# Editing a nanobody against a helix-turn-helix protein

A tryptophan, the only one in the target sequence, sits in a helix at the binding site, near a tyrosine and a leucine. The target is a putative transcription regulator from Desulfovibrio ferrophilus that contains a helix-turn-helix domain, and the sequence may be only part of the protein. The binder is a nanobody. Every structure and outcome here is computed, not measured.

Target: MEKIIVNLCESLHLQKPNRQARLKAWMVTYGLESRELARAAGVSPQMMSMIISGRRAPRERIERLVQAGVPRELLPDPREGKRSSSSSIA

Starting nanobody: QVKLQQSGGGLVQPGGSLRLSCAASESVFILNTRGWYRQAPGNQRELVATIQISGKAKYADSVKGRFTISRDNAKNTVYLQMNNLEPGDTAVYYCNLKEFLETGGTIDYWGQGTQVTVSS

The two are predicted to dock like this:
Amino acid sequence: MEKIIVNLCESLHLQKPNRQARLKAWMVTYGLESRELARAAGVSPQMMSMIISGRRAPRERIERLVQAGVPRELLPDPREGKRSSSSSIA
Amino acid sequence: QVKLQQSGGGLVQPGGSLRLSCAASESVFILNTRGWYRQAPGNQRELVATIQISGKAKYADSVKGRFTISRDNAKNTVYLQMNNLEPGDTAVYYCNLKEFLETGGTIDYWGQGTQVTVSS
Repeated sequence: MEKIIVNLCESLHLQKPNRQARLKAWMVTYGLESRELARAAGVSPQMMSMIISGRRAPRERIERLVQAGVPRELLPDPREGKRSSSSSIA
Repeated sequence: QVKLQQSGGGLVQPGGSLRLSCAASESVFILNTRGWYRQAPGNQRELVATIQISGKAKYADSVKGRFTISRDNAKNTVYLQMNNLEPGDTAVYYCNLKEFLETGGTIDYWGQGTQVTVSS
């Protein structure tokens, strides 16, 4: 589903769905809620909410989510806070 | 306690094929990684393949292109299709389920082992 939606957007020169929306769609596909991701990352529900929204991107916790099977491209990039402002593209 | 029950295996000639299956006795935490390992006499247990809930798989270099790991989440079962088998594939094959803990660690569950023998 997500891959088809992204490919269609590219074919029609439309903006891609944002990362958070794509992560939530992926979670629905596998019957996952924030609490399952929080368990896999070893974080509080509040921290997991911030990770999902992209307000926080702790490197160690992101790596744990990837190891648990969450696609890396659907998680915030831990290095964006260390780059110049080019990451502001919506 | 989840138990992993393996089936398949046996004796085949070089170039032959086998399919291994490994069923979990009950559901575990939905985010888990399934895998296959093997151990030949006198060697350390080595990773053969892993697969995540999404179907994303990784393979040891020695089996790429010949082995395919797959999983059926509804049946709690993981499979290993082994094609073009070689004598070097002879080993006891163990299935694995890796469950992620809230404390930051993991716990591994292992099947009983299935002998695969490739001889001319």

Numbering runs sequentially along each chain, with no antibody scheme. All edits are to the binder. Each mutant is built on and compared with the current lead, the best design so far, beginning with the starting nanobody.

## Mutant 1

Q: Are I30L, I53Q and G105N together a predicted gain, loss or wash?

A: A large loss. In the lead, I30 in CDR1 rests against target L32, I53 in CDR2 against target Y30, and G105 in CDR3 grazes target R64. The mutant has no reliable pose. Putting a polar amide beside the tyrosine may cost hydrophobic contact, but the three effects cannot be separated.

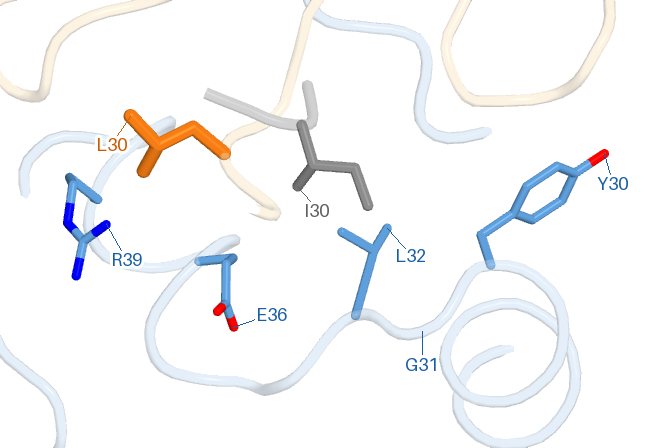
I30L near target Y30, L32 and E36, with the old side chain gray, the new one orange and target residues blue. Only one of the repeated predictions is pictured each time, with dashes for its possible hydrogen bonds; the text counts only contacts that most of the models share.

## Mutant 2

Q: Is the L31I, I53L, F100S mutant predicted to be the better binder?

A: No, it is predicted worse. The lead's L31 in CDR1 contacts target L32 and A68, I53 meets target Y30, and F100 in CDR3 covers target Q67 and A68. Two edits move a side-chain branch and the third replaces a ring with a small polar group. Any could loosen the packing, and the new pose is too uncertain to say which.

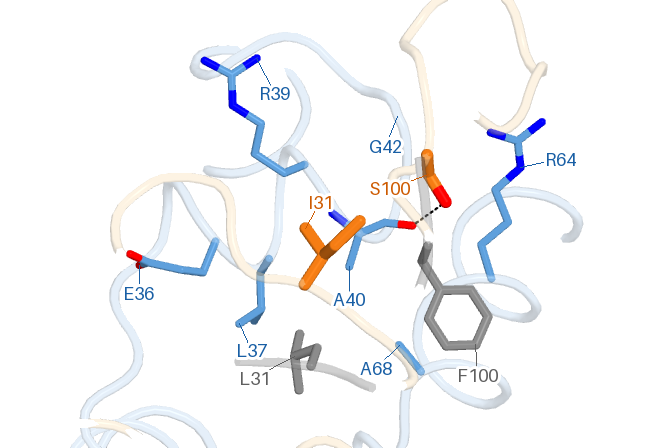
L31I and F100S with target L37, A40, R64 and A68.

## Mutant 3

Q: Up, down or flat: predicted binding after E102D?

A: Flat. In CDR3, E102 lies against target R39, and D102 does the same. Aspartate keeps the charge on a shorter side chain, so the extra reach seems unnecessary. The lead keeps E102.

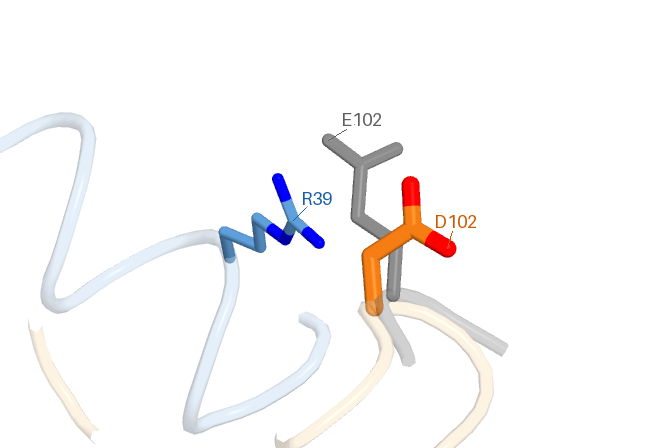
E102D beside target R39.

## Mutant 4

Q: Do I30L, L31F and G104I increase predicted binding, decrease it or leave it unchanged?

A: They decrease it sharply. In the lead, I30 and L31 both touch target L32, while the backbone of G104 in CDR3 hydrogen-bonds to target R64. No dependable placement emerges for the mutant. A ring at 31 might crowd the interface, or isoleucine might restrict a backbone that glycine leaves flexible.

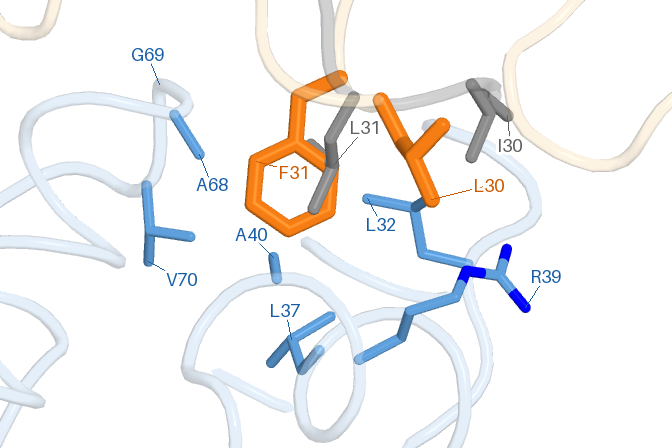
L31F and I30L with target L32, L37, A40 and A68.

## Mutant 5

Q: Is the F29V, I53V, F100P mutant expected to bind more tightly than the current lead?

A: Yes, tighter binding is predicted. F29 in CDR1 spreads over target E36, R39 and A40, whereas V29 only brushes R39. The shortened residue 53 moves its contact from target Y30 to W26. P100 keeps target A68 and exchanges Q67 for A40.

Elsewhere, binder L31 reaches target L37, and the backbone of binder E102 gains a hydrogen bond to target R64. Smaller side chains may let the loops settle closer, though no single edit can take the credit. All three carry forward.

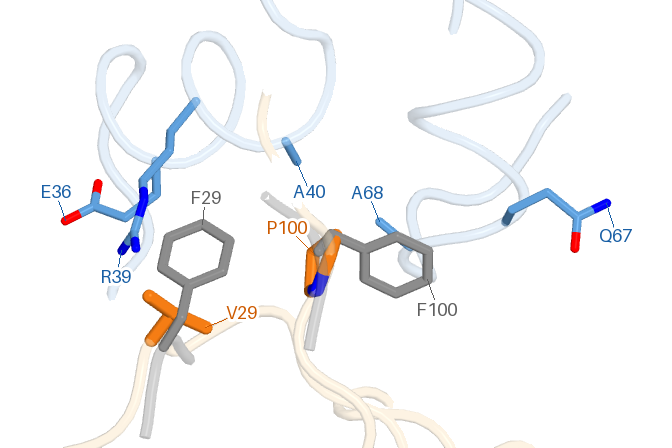
F100P and F29V with target E36, R39, A40, Q67 and A68.

## Mutant 6

Q: Quick check on I30R: predicted gain, loss or wash?

A: A gain. I30 leans on target L32, while R30 hydrogen-bonds through its backbone to target E36. Binder V29 now sits against target R39, and binder L31 loses target L37. A positive charge may suit the neighborhood of E36, but no salt bridge appears, so a repositioned loop is also a plausible cause. R30 joins the lead.

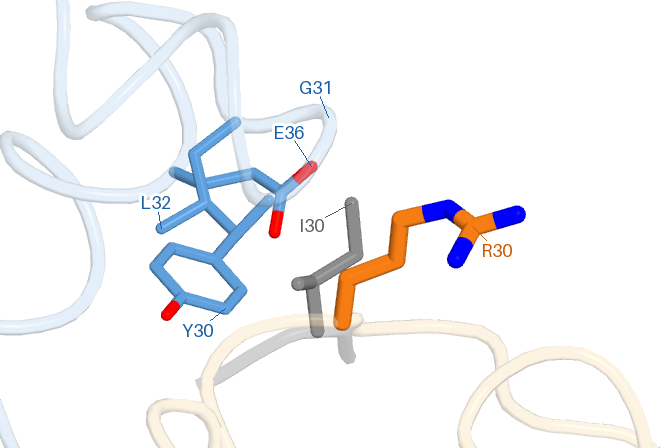
I30R with target Y30, G31, L32 and E36.

## Mutant 7

Q: Does E102Q make a better binder in the prediction?

A: No, a worse one. E102 contacts target R39 and makes a backbone hydrogen bond to target R64. In the mutant the pose shifts: Q102 hydrogen-bonds to the backbone of target V70 and R72 and touches P71, while binder V29 leaves target R39. The new bonds apparently do not make up for the old arrangement in this design.

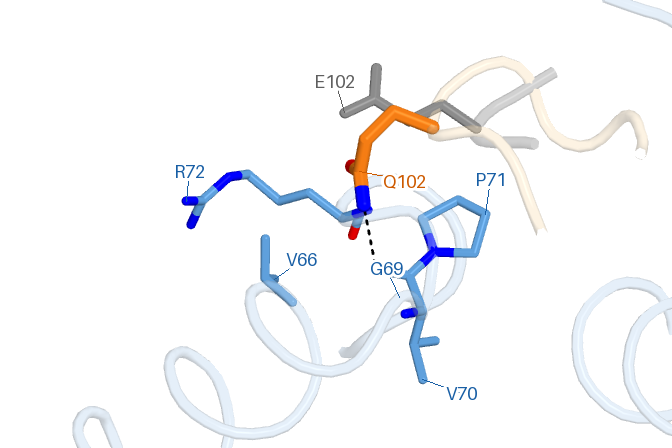
E102Q with target V70, P71 and R72, the old binder laid onto the new pose.

## Mutant 8

Q: After R30I, L101H and E102R, is predicted binding up, down or flat?

A: Flat. Residue 30 gives up its backbone bond to target E36 and returns to target L32. In CDR3, H101 and R102 keep the backbone hydrogen bonds to target R64, which suggests these bonds tolerate quite different side chains. Target R39 loses both its contact with residue 102 and its salt bridge with binder E99. Opposing effects may cancel, and the lead is unchanged.

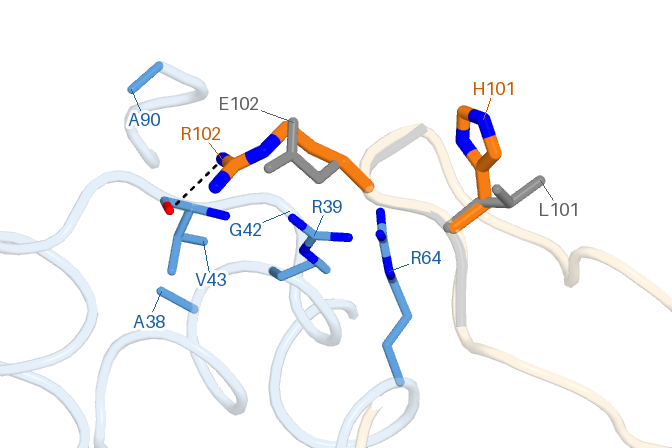
E102R and L101H with target R39, G42, V43 and R64.

## Mutant 9

Q: Classify predicted binding after V53F, S54T and E102L: increased, decreased or unchanged?

A: Greatly decreased. In CDR2, F53 trades target W26 for Y30 and L32, while T54 keeps target Y30 and adds W26. L102 touches target V43 but loses R39 and the backbone bond to R64.

Binder R30 gains a salt bridge with target E36, and binder L31 adds target L37 and A40, yet these do not rescue the design. The lost R64 bond or the bulk at 53 may outweigh them.

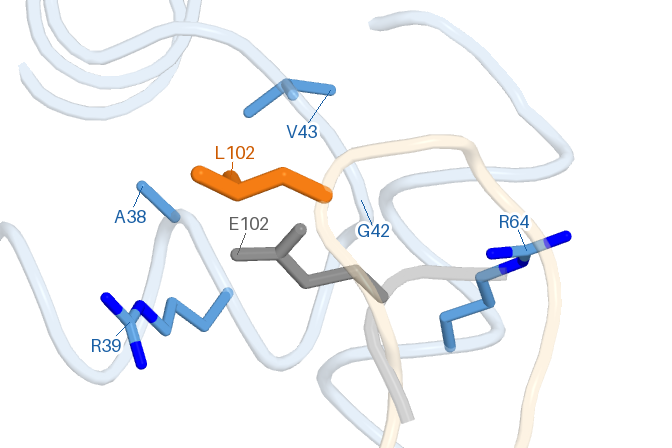
E102L with target R39, V43 and R64.

## Mutant 10

Q: With T33L, Q52Y and S54L, does the modelled binder hold more tightly than the current lead?

A: No, predicted binding is much weaker. The lead's T33 in CDR1 skims target Q67 and A68. In CDR2, Q52 lies against target G69 and S54 against target Y30. All three replacements are larger and more hydrophobic, so crowding is possible, but the mutant gives no trustworthy pose to inspect.

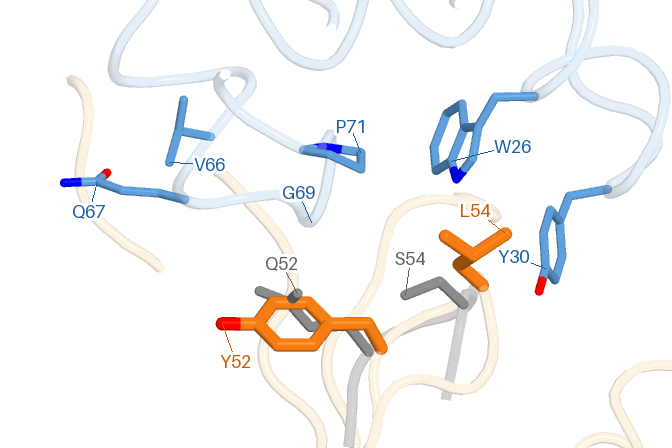
S54L and Q52Y with target W26, Y30 and G69.

## Mutant 11

Q: Is V28D a predicted gain, loss or wash?

A: A gain. V28 in CDR1 has no consistent contact with the target, and D28 only grazes target E36. Binder V29 loses its packing against target R39, and binder E99 loses its salt bridge to the same residue. These contacts do not explain the improvement. D28 carries forward.

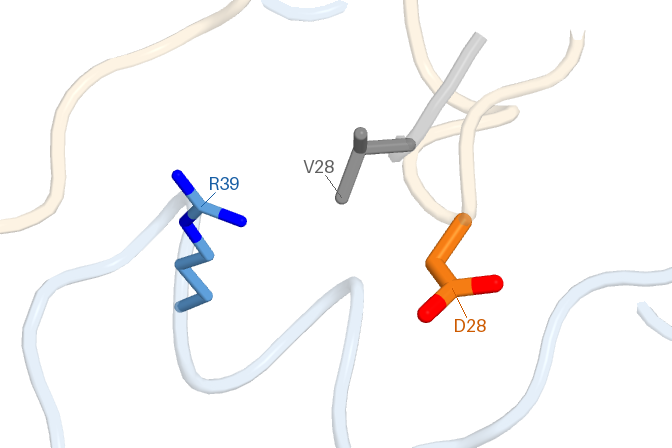
V28D with target R39.

## Mutant 12

Q: Is the L31I, S54N, T103V mutant predicted to bind better?

A: No, far worse. The lead's L31 nestles among target L32, A68 and V70, with its backbone bonded to target E36. S54 touches target Y30 and makes a backbone hydrogen bond to it, while T103 in CDR3 brushes target R64. The mutant cannot be placed with confidence. L31I appears in a weaker design again, which hints that leucine's shape matters, although the edit is not tested alone.

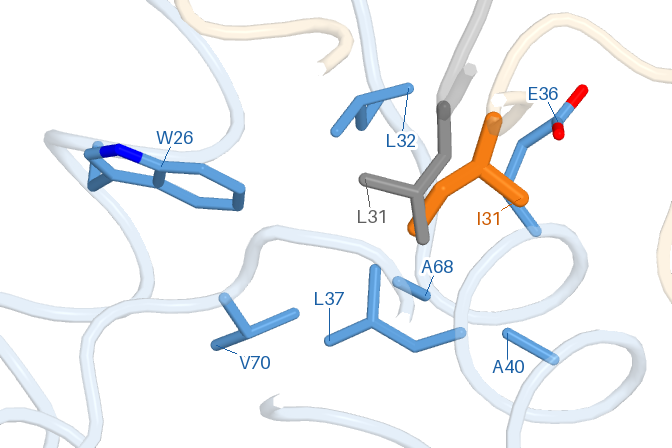
L31I with target L32, E36, A68 and V70.

## Mutant 13

Q: Up, down or flat: expected binding after D28H, T33L and S54W?

A: Far down. D28 and T33 make only glancing contact with target E36 and A68, respectively, whereas S54 sits directly against target Y30. Tryptophan may be too big for that spot, and removing D28 may undo its benefit. With no settled pose, both remain guesses.

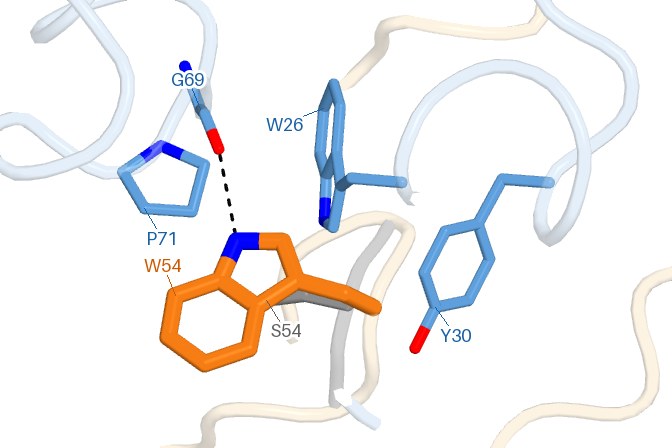
S54W with target W26, Y30, G69 and P71.

## Mutant 14

Q: Is predicted binding increased, decreased or unchanged by V53Y?

A: Strongly decreased. V53 fits against target W26 and Y30, and tyrosine leaves the binder without a convincing pose. This single edit pins the loss on position 53. Two aromatic neighbors might seem to invite a third, but the space appears to suit a compact aliphatic group, consistent with the poor result for the mutant containing F53.

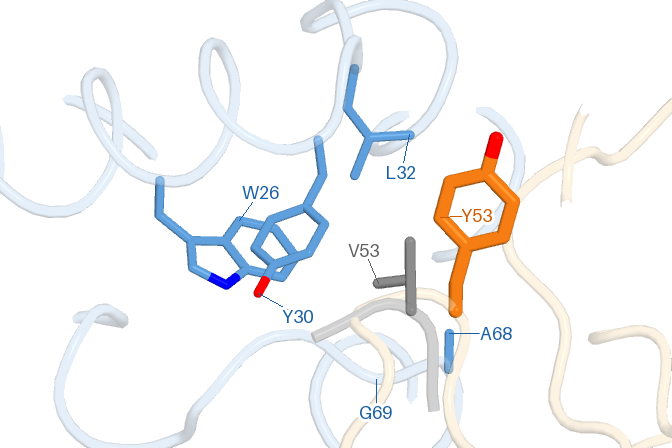
V53Y with target W26, Y30 and L32.

## Mutant 15

Q: Is the L101K, E102Q, I107E mutant expected to bind more tightly than the current lead?

A: Yes, it is predicted to bind more tightly. K101 and Q102 both keep their backbone hydrogen bonds to target R64, and residue 102 moves its packing from target R39 to G42. Position 107 in CDR3 has no lasting target contact before or after.

E102Q alone shifts the pose and hurts in mutant 7, so its effect seems to depend on the surrounding sequence. The contacts do not reveal which edit helps here. All three carry forward.

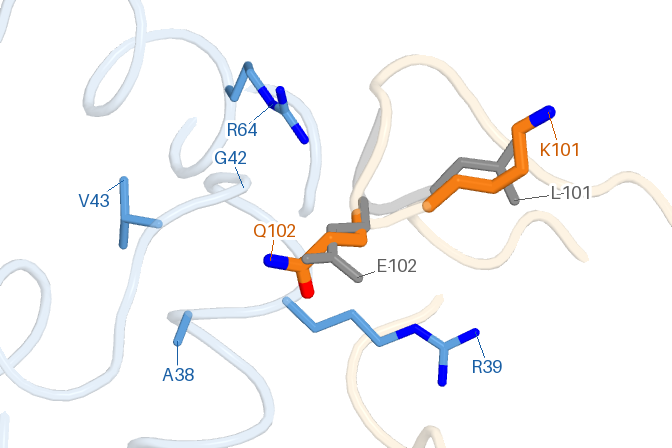
E102Q and L101K with target R39, G42 and R64.

## Mutant 16

Q: Quick check on R30E, L31Y and Q102G: predicted gain, loss or wash?

A: A large loss. The lead's R30 hydrogen-bonds to the backbone of target G31, and the backbones of R30 and L31 both bond to target E36. L31 also contacts target L32 and A68, while Q102 meets target G42 and R64. The mutant's pose is unreliable. Glutamate could repel E36, tyrosine could overfill the leucine's space, and glycine could loosen CDR3.

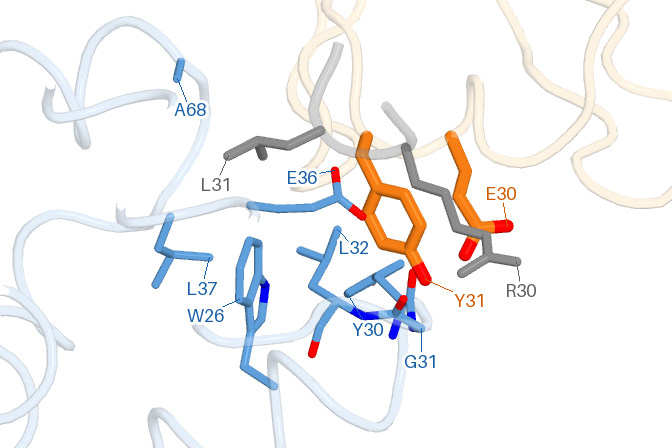
L31Y and R30E with target G31, L32, E36 and A68, the mutant laid onto the earlier design's pose.

## Mutant 17

Q: Is V29R predicted to give the better binder?

A: No, a much worse one. V29 lightly touches target E36 and R39. R29 presses against R39, bringing two positive charges close together. Repulsion is the likely cause, and the nearby glutamate apparently does not offset it.

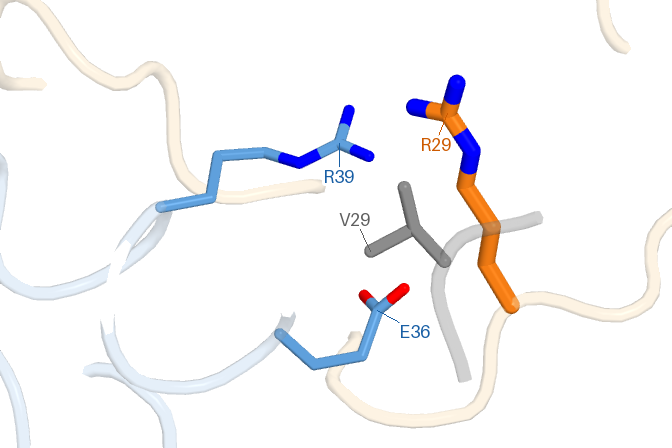
V29R with target E36 and R39.

## The resulting design

Mutant 15 is the best design overall. It carries V28D, F29V, I30R, I53V, F100P, L101K, E102Q and I107E. Its predicted binding is far better than that of the starting nanobody, and its interface is modelled with confidence.

Final nanobody: QVKLQQSGGGLVQPGGSLRLSCAASESDVRLNTRGWYRQAPGNQRELVATIQVSGKAKYADSVKGRFTISRDNAKNTVYLQMNNLEPGDTAVYYCNLKEPKQTGGTEDYWGQGTQVTVSS

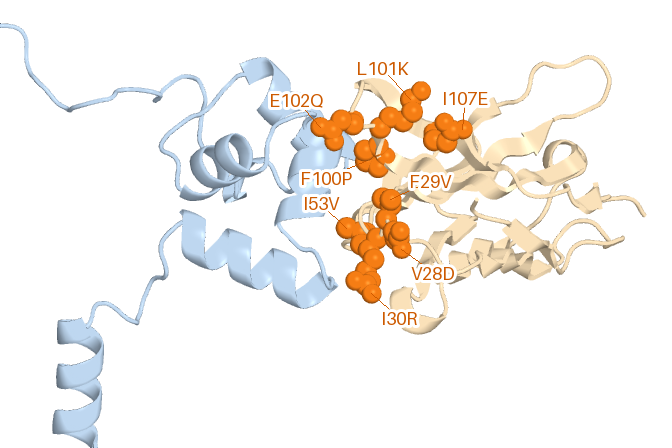
The whole final complex, with the target pale blue, the binder pale orange and the side chains that differ from the start as orange spheres.

## What this target wants

In CDR1, the predictions favor arginine at 30, bonding to target G31, and leucine at 31, against target L32 and A68, with both backbones facing target E36. Every mutant that replaces L31 fares worse, though always with other edits present. Small, neutral valine suits 29, and aspartate helps at 28 for reasons the contacts leave open.

In CDR2, they favor compact valine at 53 against target W26 and Y30. Serine at 54 beside target Y30 and glutamine at 52 beside target G69 are worth keeping, although neither is changed alone.

In CDR3, the favored design places proline at 100 against target A40 and holds target R64 through the backbones of 101 and 102. Several side chains support those bonds, with lysine and glutamine in the best combination.

The predictions argue most clearly against tyrosine at 53 and arginine at 29. Less directly, they discourage added bulk at 31 and 54, and edits that pull CDR3 away from target R64.